# Mutational analysis of a minibinder against a bacterial VOC family protein

The starting design is a 94-residue minibinder that lays its second and third helices against a bacterial VOC family protein. All structures and binding effects described here are computed, not measured.

Target sequence: MTSPAPIFNQVNLVVADVDATVAFYRRLGLDIPDGPGEWPPGSGAHHAEANVATATGTDADLDLAFDNEVMAAMWNAGRRGGAGSAAVIGFRLGSRDEVDERHADLVGAGYRSRQEPYDAFWGARYAVVADPDGNDVGLMSPVDPDRRYTPDG

Starting design: SRMEEIRKVYETIEKKVEEVEKKRGELSERERMVLDSIKNAMNLLKILLDTGDENYLKYFRAFIEDFLEKAKELGSKILIKLLEEILEEVKKVS

A model of the two together, with the target as the first chain:
């Protein structure tokens, strides 16, 4: 009776200027589709995602995403006052309940919560914990498309 | 002062959100997702209060307006009422 191991599947960079970051990574050769700009309109929040390939030999999804500070505030309450890391590494857990359970276990062991578990607009349960060196670690359930709040509105 | 007025608006909004949070068990899963988004958007007002950067009021309003549209799509009377009350509070300091 064991939970599946967490799957490393995400890096999110919190950046000052998403357009400048996108330009750098496009020049590096990454496929980064155009996005809608501020999302929602007027919000100051910017997000981009790269289509990345891996050379591992596994079929694991890997997401590379870029958010400015306004967007990051929507998923990481602990960034106030300059806290939080520029890079957030993310792990997919086996279920929505496991996000809450693992977050509670880590916090009970004394690690700092940055974002308590919540139902994120992209259709997953999500939380953030800081490691002992202050690197932010995202914990995410599988995405349920039927739970997705789309930002078109 | 201006920041004290904004702090009072924040505290009023926080209380209204907490009142709806107490009814979380009555909400659908999609309604809970919108409520969680509202709660996270409160971080923008906290950043405003920490920094004095009033662009964060505009950013907050834009998210709340987006959430109101989603609450209407869901037919959620409780969230529509909350979001409209939040927008009325924001108007006091706009």
């Amino acid at each position: 009776m064991t939970s599946p191991a967490p799957i490393f599947n995400q890096v999110n960079l919190v950046v000052a200027d998403v357009d400048a970051t996108v330009a750098f990574y496009r020049r590096l050769g990454l496929d980064i589709p155009d996005g809608p700009g501020e999302w929602p309109p007027g919000s100051g929040a910017h997000h981009a995602e790269a289509n990345v390939a891996t050379a591992t030999g596994t079929d694991a999804d890997l997401d590379l995403a870029f958010d400015n500070e306004v967007m990051a505030a929507m998923w990481n309450a602990g960034r106030r006052g300059g806290a939080g890391s520029a890079a957030v590494i993310g792990f997919r857990l086996g279920s929505r309940d496991e996000v809450d359970e693992r977050h509670a276990d880590l916090v009970g062991a004394g690690y700092r919560s940055r974002q308590e578990p919540y139902d994120a607009f992209w259709g997953a349960r999500y939380a953030v914990v800081a490691d002992p060196d202050g690197n932010d670690v995202g914990l995410m359930s599988p995405v349920d498309p039927d739970r997705r709040y789309t930002p078109d509105g | 002062s201006r920041m004290e007025e904004i702090r009072k608006v924040y505290e009023t909004i926080e209380k209204k959100v907490e009142e709806v949070e107490k009814k979380r068990g009555e909400l659908s899963e999609r309604e809970r997702m919108v409520l969680d988004s509202i709660k996270n958007a409160m971080n923008l007002l906290k950043i405003l209060l920490d920094t004095g950067d009033e662009n964060y009021l505009k950013y907050f309003r834009a998210f709340i307006e987006d959430f109101l549209e989603k609450a209407k799509e869901l037919g959620s009377k409780i969230l529509i009422k909350l979001l409209e009350e939040i927008l009325e509070e924001v108007k006091k300091v706009s």

Binder helix 2 runs from a salt bridge with target Arg147, past target Asp119 and Met74, to another with target Arg80. On helix 3, binder Phe63 rests between Met74 and the target loop spanning Pro40 to Ala45, while later residues meet target Tyr149. This design is the first baseline.

## 1. F63N

Due to F63N, the predicted interaction is severely undermined. Binder Phe63 lies against target Pro40, Ser43, Ala45 and Met74, and the variant cannot be placed reliably. A small polar side chain probably cannot fill this largely nonpolar site.

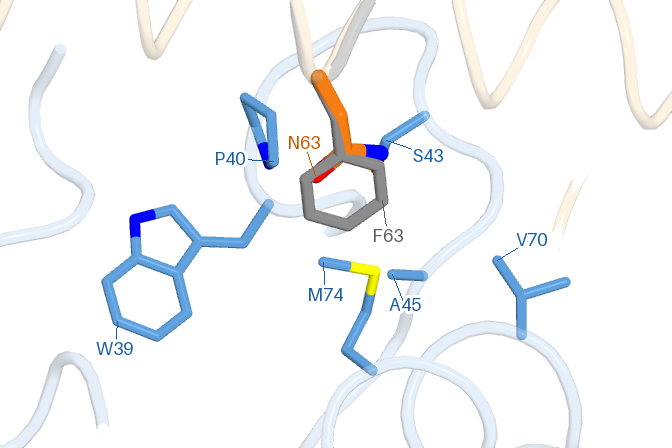
F63N overlaid on the earlier pose near target Pro40 and Met74, with the old side chain gray, the new one orange and target residues blue. In every panel, a dashed line is a polar contact in that particular model; the text follows the consensus of the predictions, so the two can differ.

## 2. N43M, Y59L, F63I

Against the baseline, N43M, Y59L and F63I are predicted to make a far poorer binder. No dependable pose emerges. Losing the aromatic rings beside target Ser43 may matter, as may losing the amide that bonds to the backbone of target Ala73.

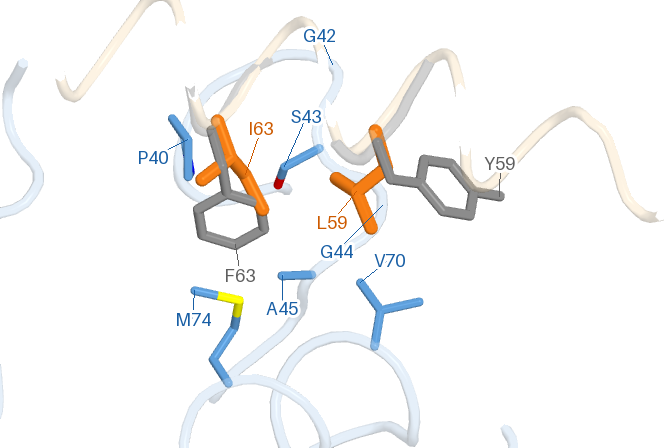
Y59L and F63I overlaid on the earlier pose near target Ser43, Val70 and Met74.

## 3. M33E, D36E, S37Q

With M33E, D36E and S37Q, the binder is expected to grip worse. Binder Glu33 and Glu36 form salt bridges with target Arg147 and Arg125, respectively, while Gln37 only grazes the surface. Position 33, however, gives up packing on target Phe121, Arg148 and Tyr149 and brings negative charge near Asp119, which may outweigh those gains.

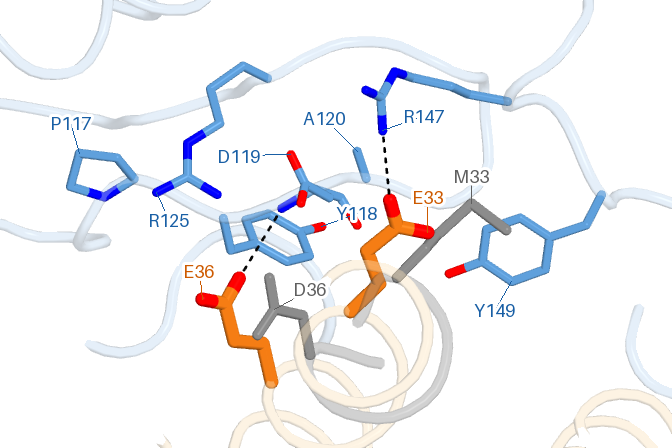
M33E and D36E near target Asp119, Arg125 and Arg147.

## 4. K70W

K70W leaves the modelled interaction essentially undisturbed. The indole keeps the lysine's contact with target Tyr149 and reaches Phe121. Losses elsewhere, including the hydrogen bond from binder Arg30 to the backbone of target Arg148, may offset this. The mutation is not kept.

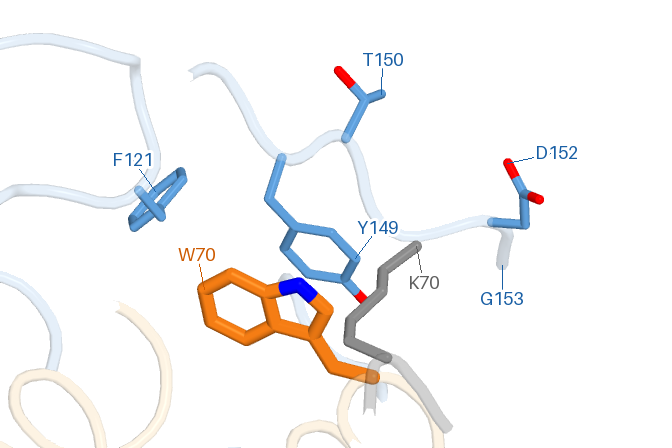
K70W near target Phe121 and Tyr149.

## 5. Y59N

Y59N is predicted to leave binding about unchanged. Binder Asn59 loses the ring's contact with target Gly44 but still meets Ser43 and Val70, and a new hydrogen bond to the Ser43 backbone may compensate. The baseline keeps tyrosine.

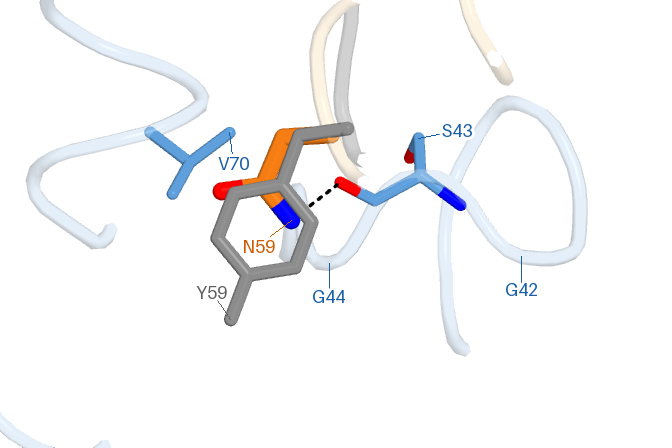
Y59N near target Ser43, Gly44 and Val70.

## 6. R32K

With R32K, the computed grip is about the same. Binder Arg32 only brushes target Asp119, and lysine makes no lasting contact, suggesting a peripheral position. Arginine stays.

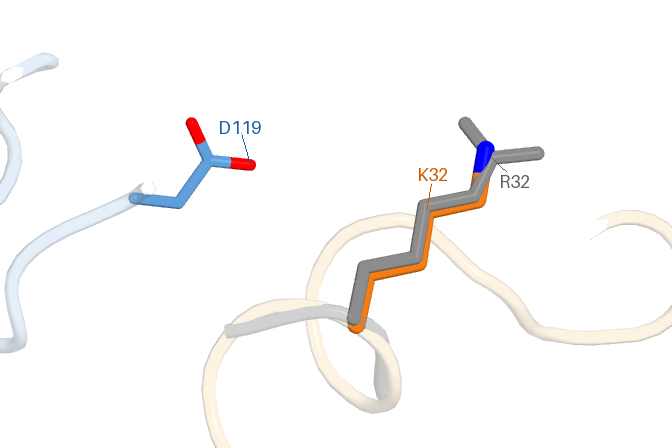
R32K near target Asp119.

## 7. N40Y, N43W, D66Q

Due to N40Y, N43W and D66Q, the predicted interaction is greatly weakened. The original residues hydrogen-bond to the backbones of target Met74 and Ala73 and to Tyr149. Bulky rings may not fit where the small amides approach the target backbone, but the variant has no reliable pose to confirm this.

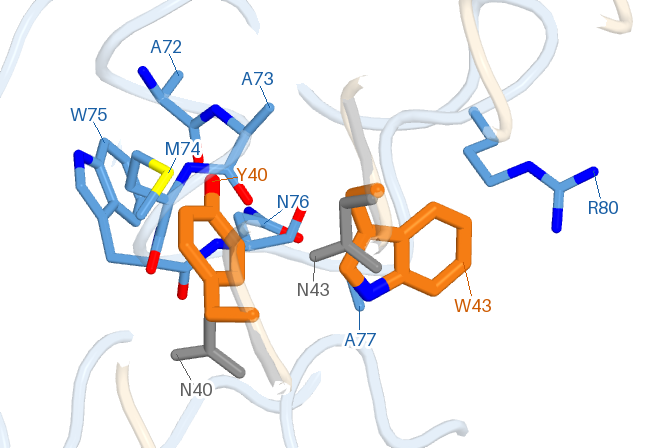
N40Y and N43W overlaid on the earlier pose near target Ala73, Met74 and Ala77.

## 8. D36N

Against the baseline, D36N is predicted to give a poorer binder. The amide still lies against target Tyr118 and removes a like-charge pairing with target Asp119, but the hydrogen bond to that residue's backbone disappears. That bond appears to be worth more than the relief from repulsion.

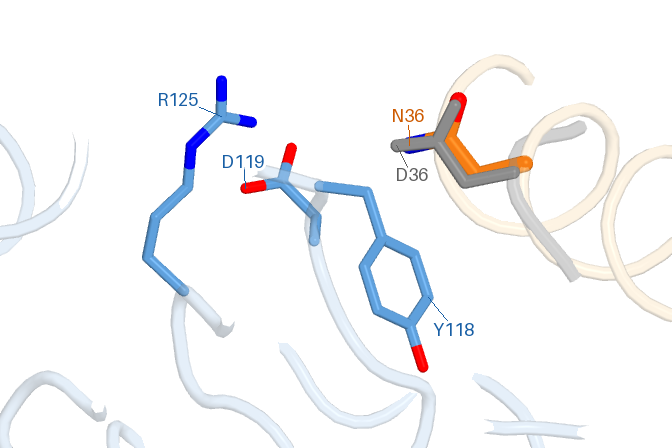
D36N near target Tyr118, Asp119 and Arg125.

## 9. R32D, D36L, A62G

With R32D, D36L and A62G, the modelled grip is far worse, and the pose is uncertain. Leucine cannot reproduce the side-chain hydrogen bond to the backbone of target Asp119, and glycine lacks the methyl that meets target Gly42 and Ser43. Either loss, or the added acid near Asp119, could contribute.

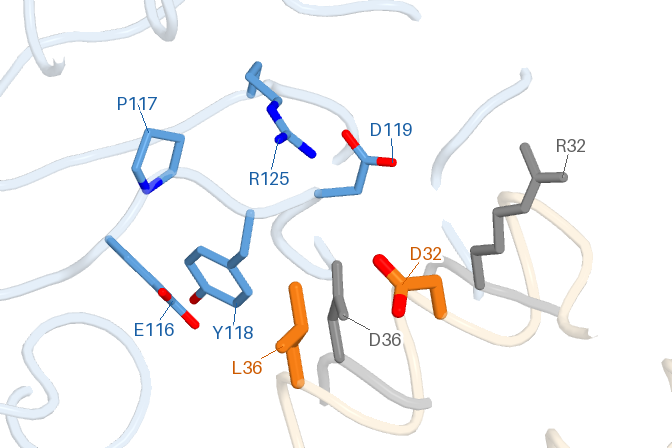
D36L and R32D near target Tyr118 and Asp119.

## 10. R30H, A41F, K46W

R30H, A41F and K46W severely undermine the computed interaction, leaving no trustworthy pose. In the baseline, binder Arg30 bonds to the backbones of target Asp146 and Arg148, while binder Ala41 and Lys46 meet target Met74 and Arg80. Histidine may be too short and the larger rings too bulky, though their effects cannot be separated.

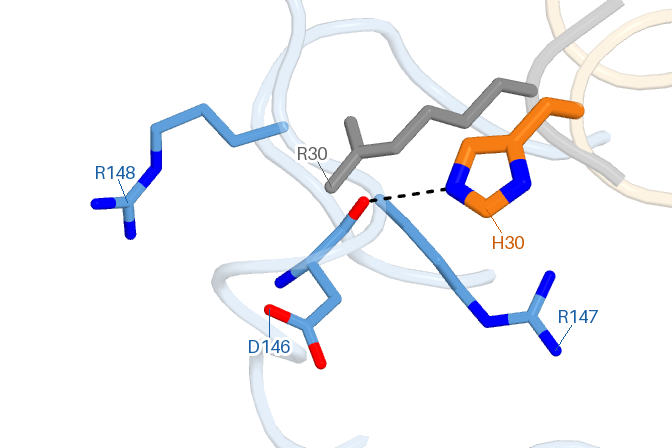
R30H near target Asp146, Arg147 and Arg148.

## 11. K70T

K70T is predicted to leave the binder roughly as it is. Threonine keeps the packing on target Tyr149 and adds a hydrogen bond to it, while binder Arg30 loses its bond to target Arg148. The exchange appears even, and the starting design remains the baseline.

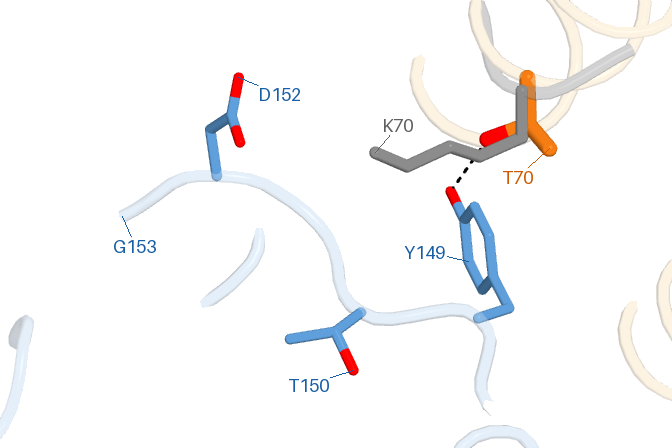
K70T near target Tyr149.

## 12. N40Q, D66Y, K91E

With N40Q, D66Y and K91E, the binder is expected to grip better. The longer Gln40 keeps the bond to the backbone of target Met74 and adds one to target Gln115. Binder Tyr66 extends its packing to target Trp39 and bonds to the backbone of target Tyr149. Binder Glu91 makes no lasting contact, so the other two are likelier contributors. All three enter the baseline.

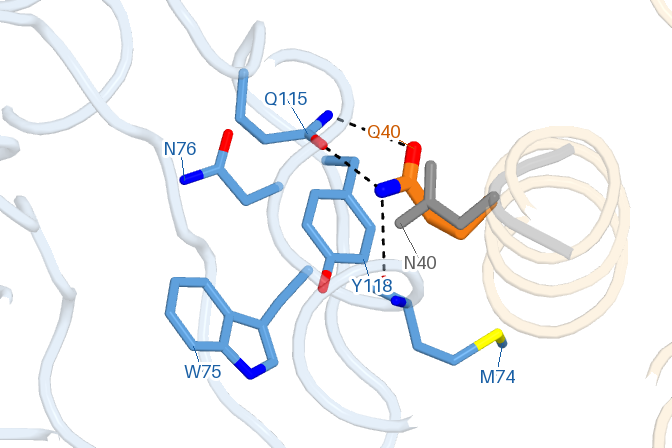
N40Q near target Met74, Gln115 and Tyr118.

## 13. E29P, M33E, A62R

Due to E29P, M33E and A62R, the predicted interaction is undermined. Proline removes a salt bridge to target Arg147 and may strain helix 2. Binder Glu33 supplies another bridge but loses contact with target Tyr149, and binder Tyr66 loses its bond there. A new bond from binder Arg62 to the backbone of target Pro41 apparently does not compensate.

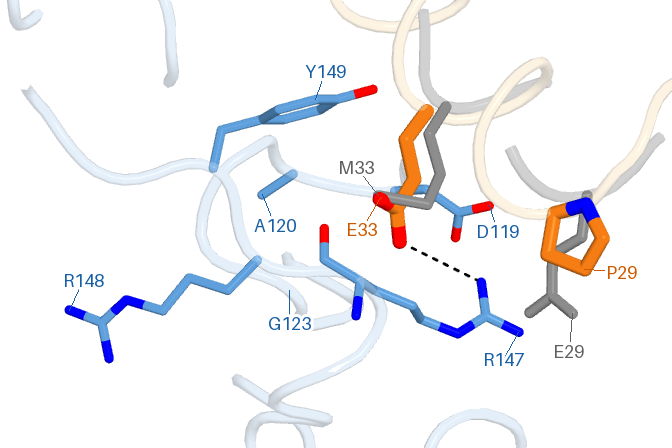
M33E and E29P near target Asp119, Arg147 and Tyr149.

## 14. Y59K

Against the baseline, Y59K is predicted to yield a poorer binder. Like asparagine in round 5, lysine meets target Ser43 and Val70 but not Gly44. It offers no compensating hydrogen bond, which may explain the difference. Binder Tyr56 also loses contact with target Val70.

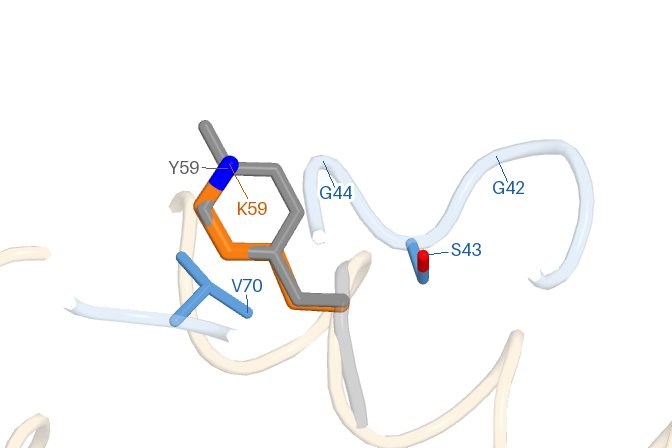
Y59K near target Ser43, Gly44 and Val70.

## 15. K46A

With K46A, the computed grip improves. Alanine still touches target Arg80 without placing a positive charge beside it. Relief of that repulsion is the likely benefit, even though binder Asp50 loses its salt bridge to the same arginine. The mutation is carried forward.

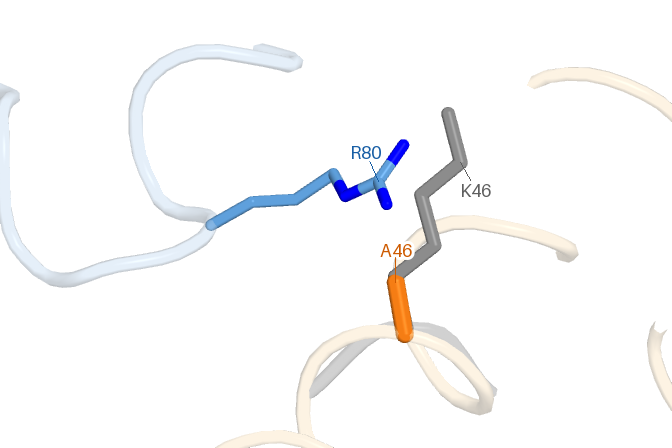
K46A near target Arg80.

## 16. Q40N, A46E, Y66D

Q40N, A46E and Y66D weaken the modelled interaction. Binder Glu46 gains a salt bridge with target Arg80, but the two reversions give up contacts with target Gln115, Trp39 and Tyr149. Those losses probably dominate, in line with round 12, and the value of Glu46 alone is unresolved.

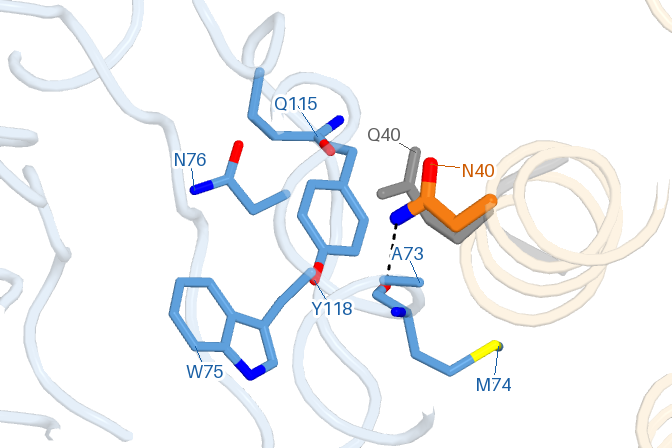
Q40N near target Met74, Gln115 and Tyr118.

## 17. R30L, Q40W, L44I

R30L, Q40W and L44I are predicted to make a much poorer binder, with no credible pose. They remove the side chains that hydrogen-bond to target Asp146, Met74 and Gln115, and reshape one lying against target Val70 and Met74. As in round 7, a ring at binder position 40 is a plausible but unproven cause.

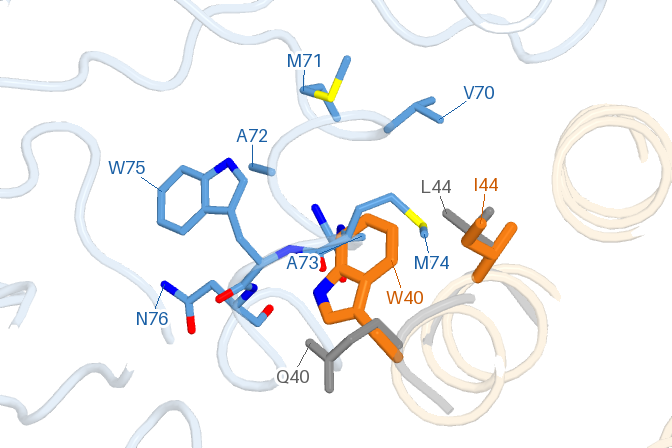
Q40W and L44I overlaid on the earlier pose near target Val70 and Met74.

## 18. M33E, Y66V, K70W

With M33E, Y66V and K70W, the binder is predicted to grip better. Binder Glu33 forms a salt bridge with target Arg147 and gives up Ala120 and Phe121 but, unlike in rounds 3 and 13, stays against target Tyr149. Binder Trp70 covers target Trp39, Phe121 and Tyr149, while binder Val66 loses a hydrogen bond but retains target Trp39 and Pro40. Since K70W alone is neutral in round 4, the benefit may depend on context, with the indole replacing packing lost at position 33. All three are kept.

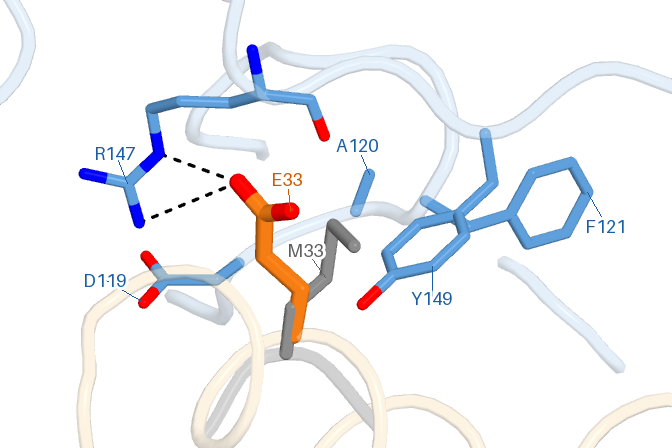
M33E near target Asp119, Phe121, Arg147 and Tyr149.

## Final design and target preferences

The best design comes from round 18 and carries M33E, N40Q, K46A, D66V, K70W and K91E relative to the start. It is predicted to bind far better than the starting design, with a confidently modelled interface.

Final design: SRMEEIRKVYETIEKKVEEVEKKRGELSEREREVLDSIKQAMNLLAILLDTGDENYLKYFRAFIEVFLEWAKELGSKILIKLLEEILEEVEKVS

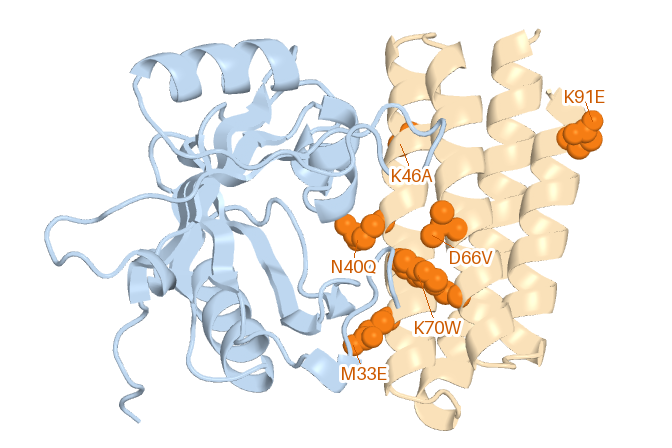
The final complex, with the target pale blue, the binder pale orange and side chains that differ from the start as orange spheres.

Among single mutations, the predictions favor keeping binder Phe63 against target Pro40 and Met74, and binder Asp36 bonded to the backbone of target Asp119. They prefer alanine to lysine at binder position 46, beside target Arg80. Position 59 accepts tyrosine or a hydrogen-bonding asparagine.

In combinations, the predictions favor binder Gln40 reaching target Gln115, and nonpolar packing from binder Val66 and Trp70 across target Trp39, Pro40, Phe121 and Tyr149. Binder Glu29 and Glu33 pair with target Arg147, although Glu33 is favored only alongside Val66 and Trp70. Binder Arg30 and Asn43 provide hydrogen bonds to the target backbone.

The predictions argue against asparagine at binder position 63 or 36 and lysine at 59 or 46. More tentatively, because these changes come only in groups, they disfavor proline at 29, replacing Arg30, and bulky rings at 40, 41 or 43.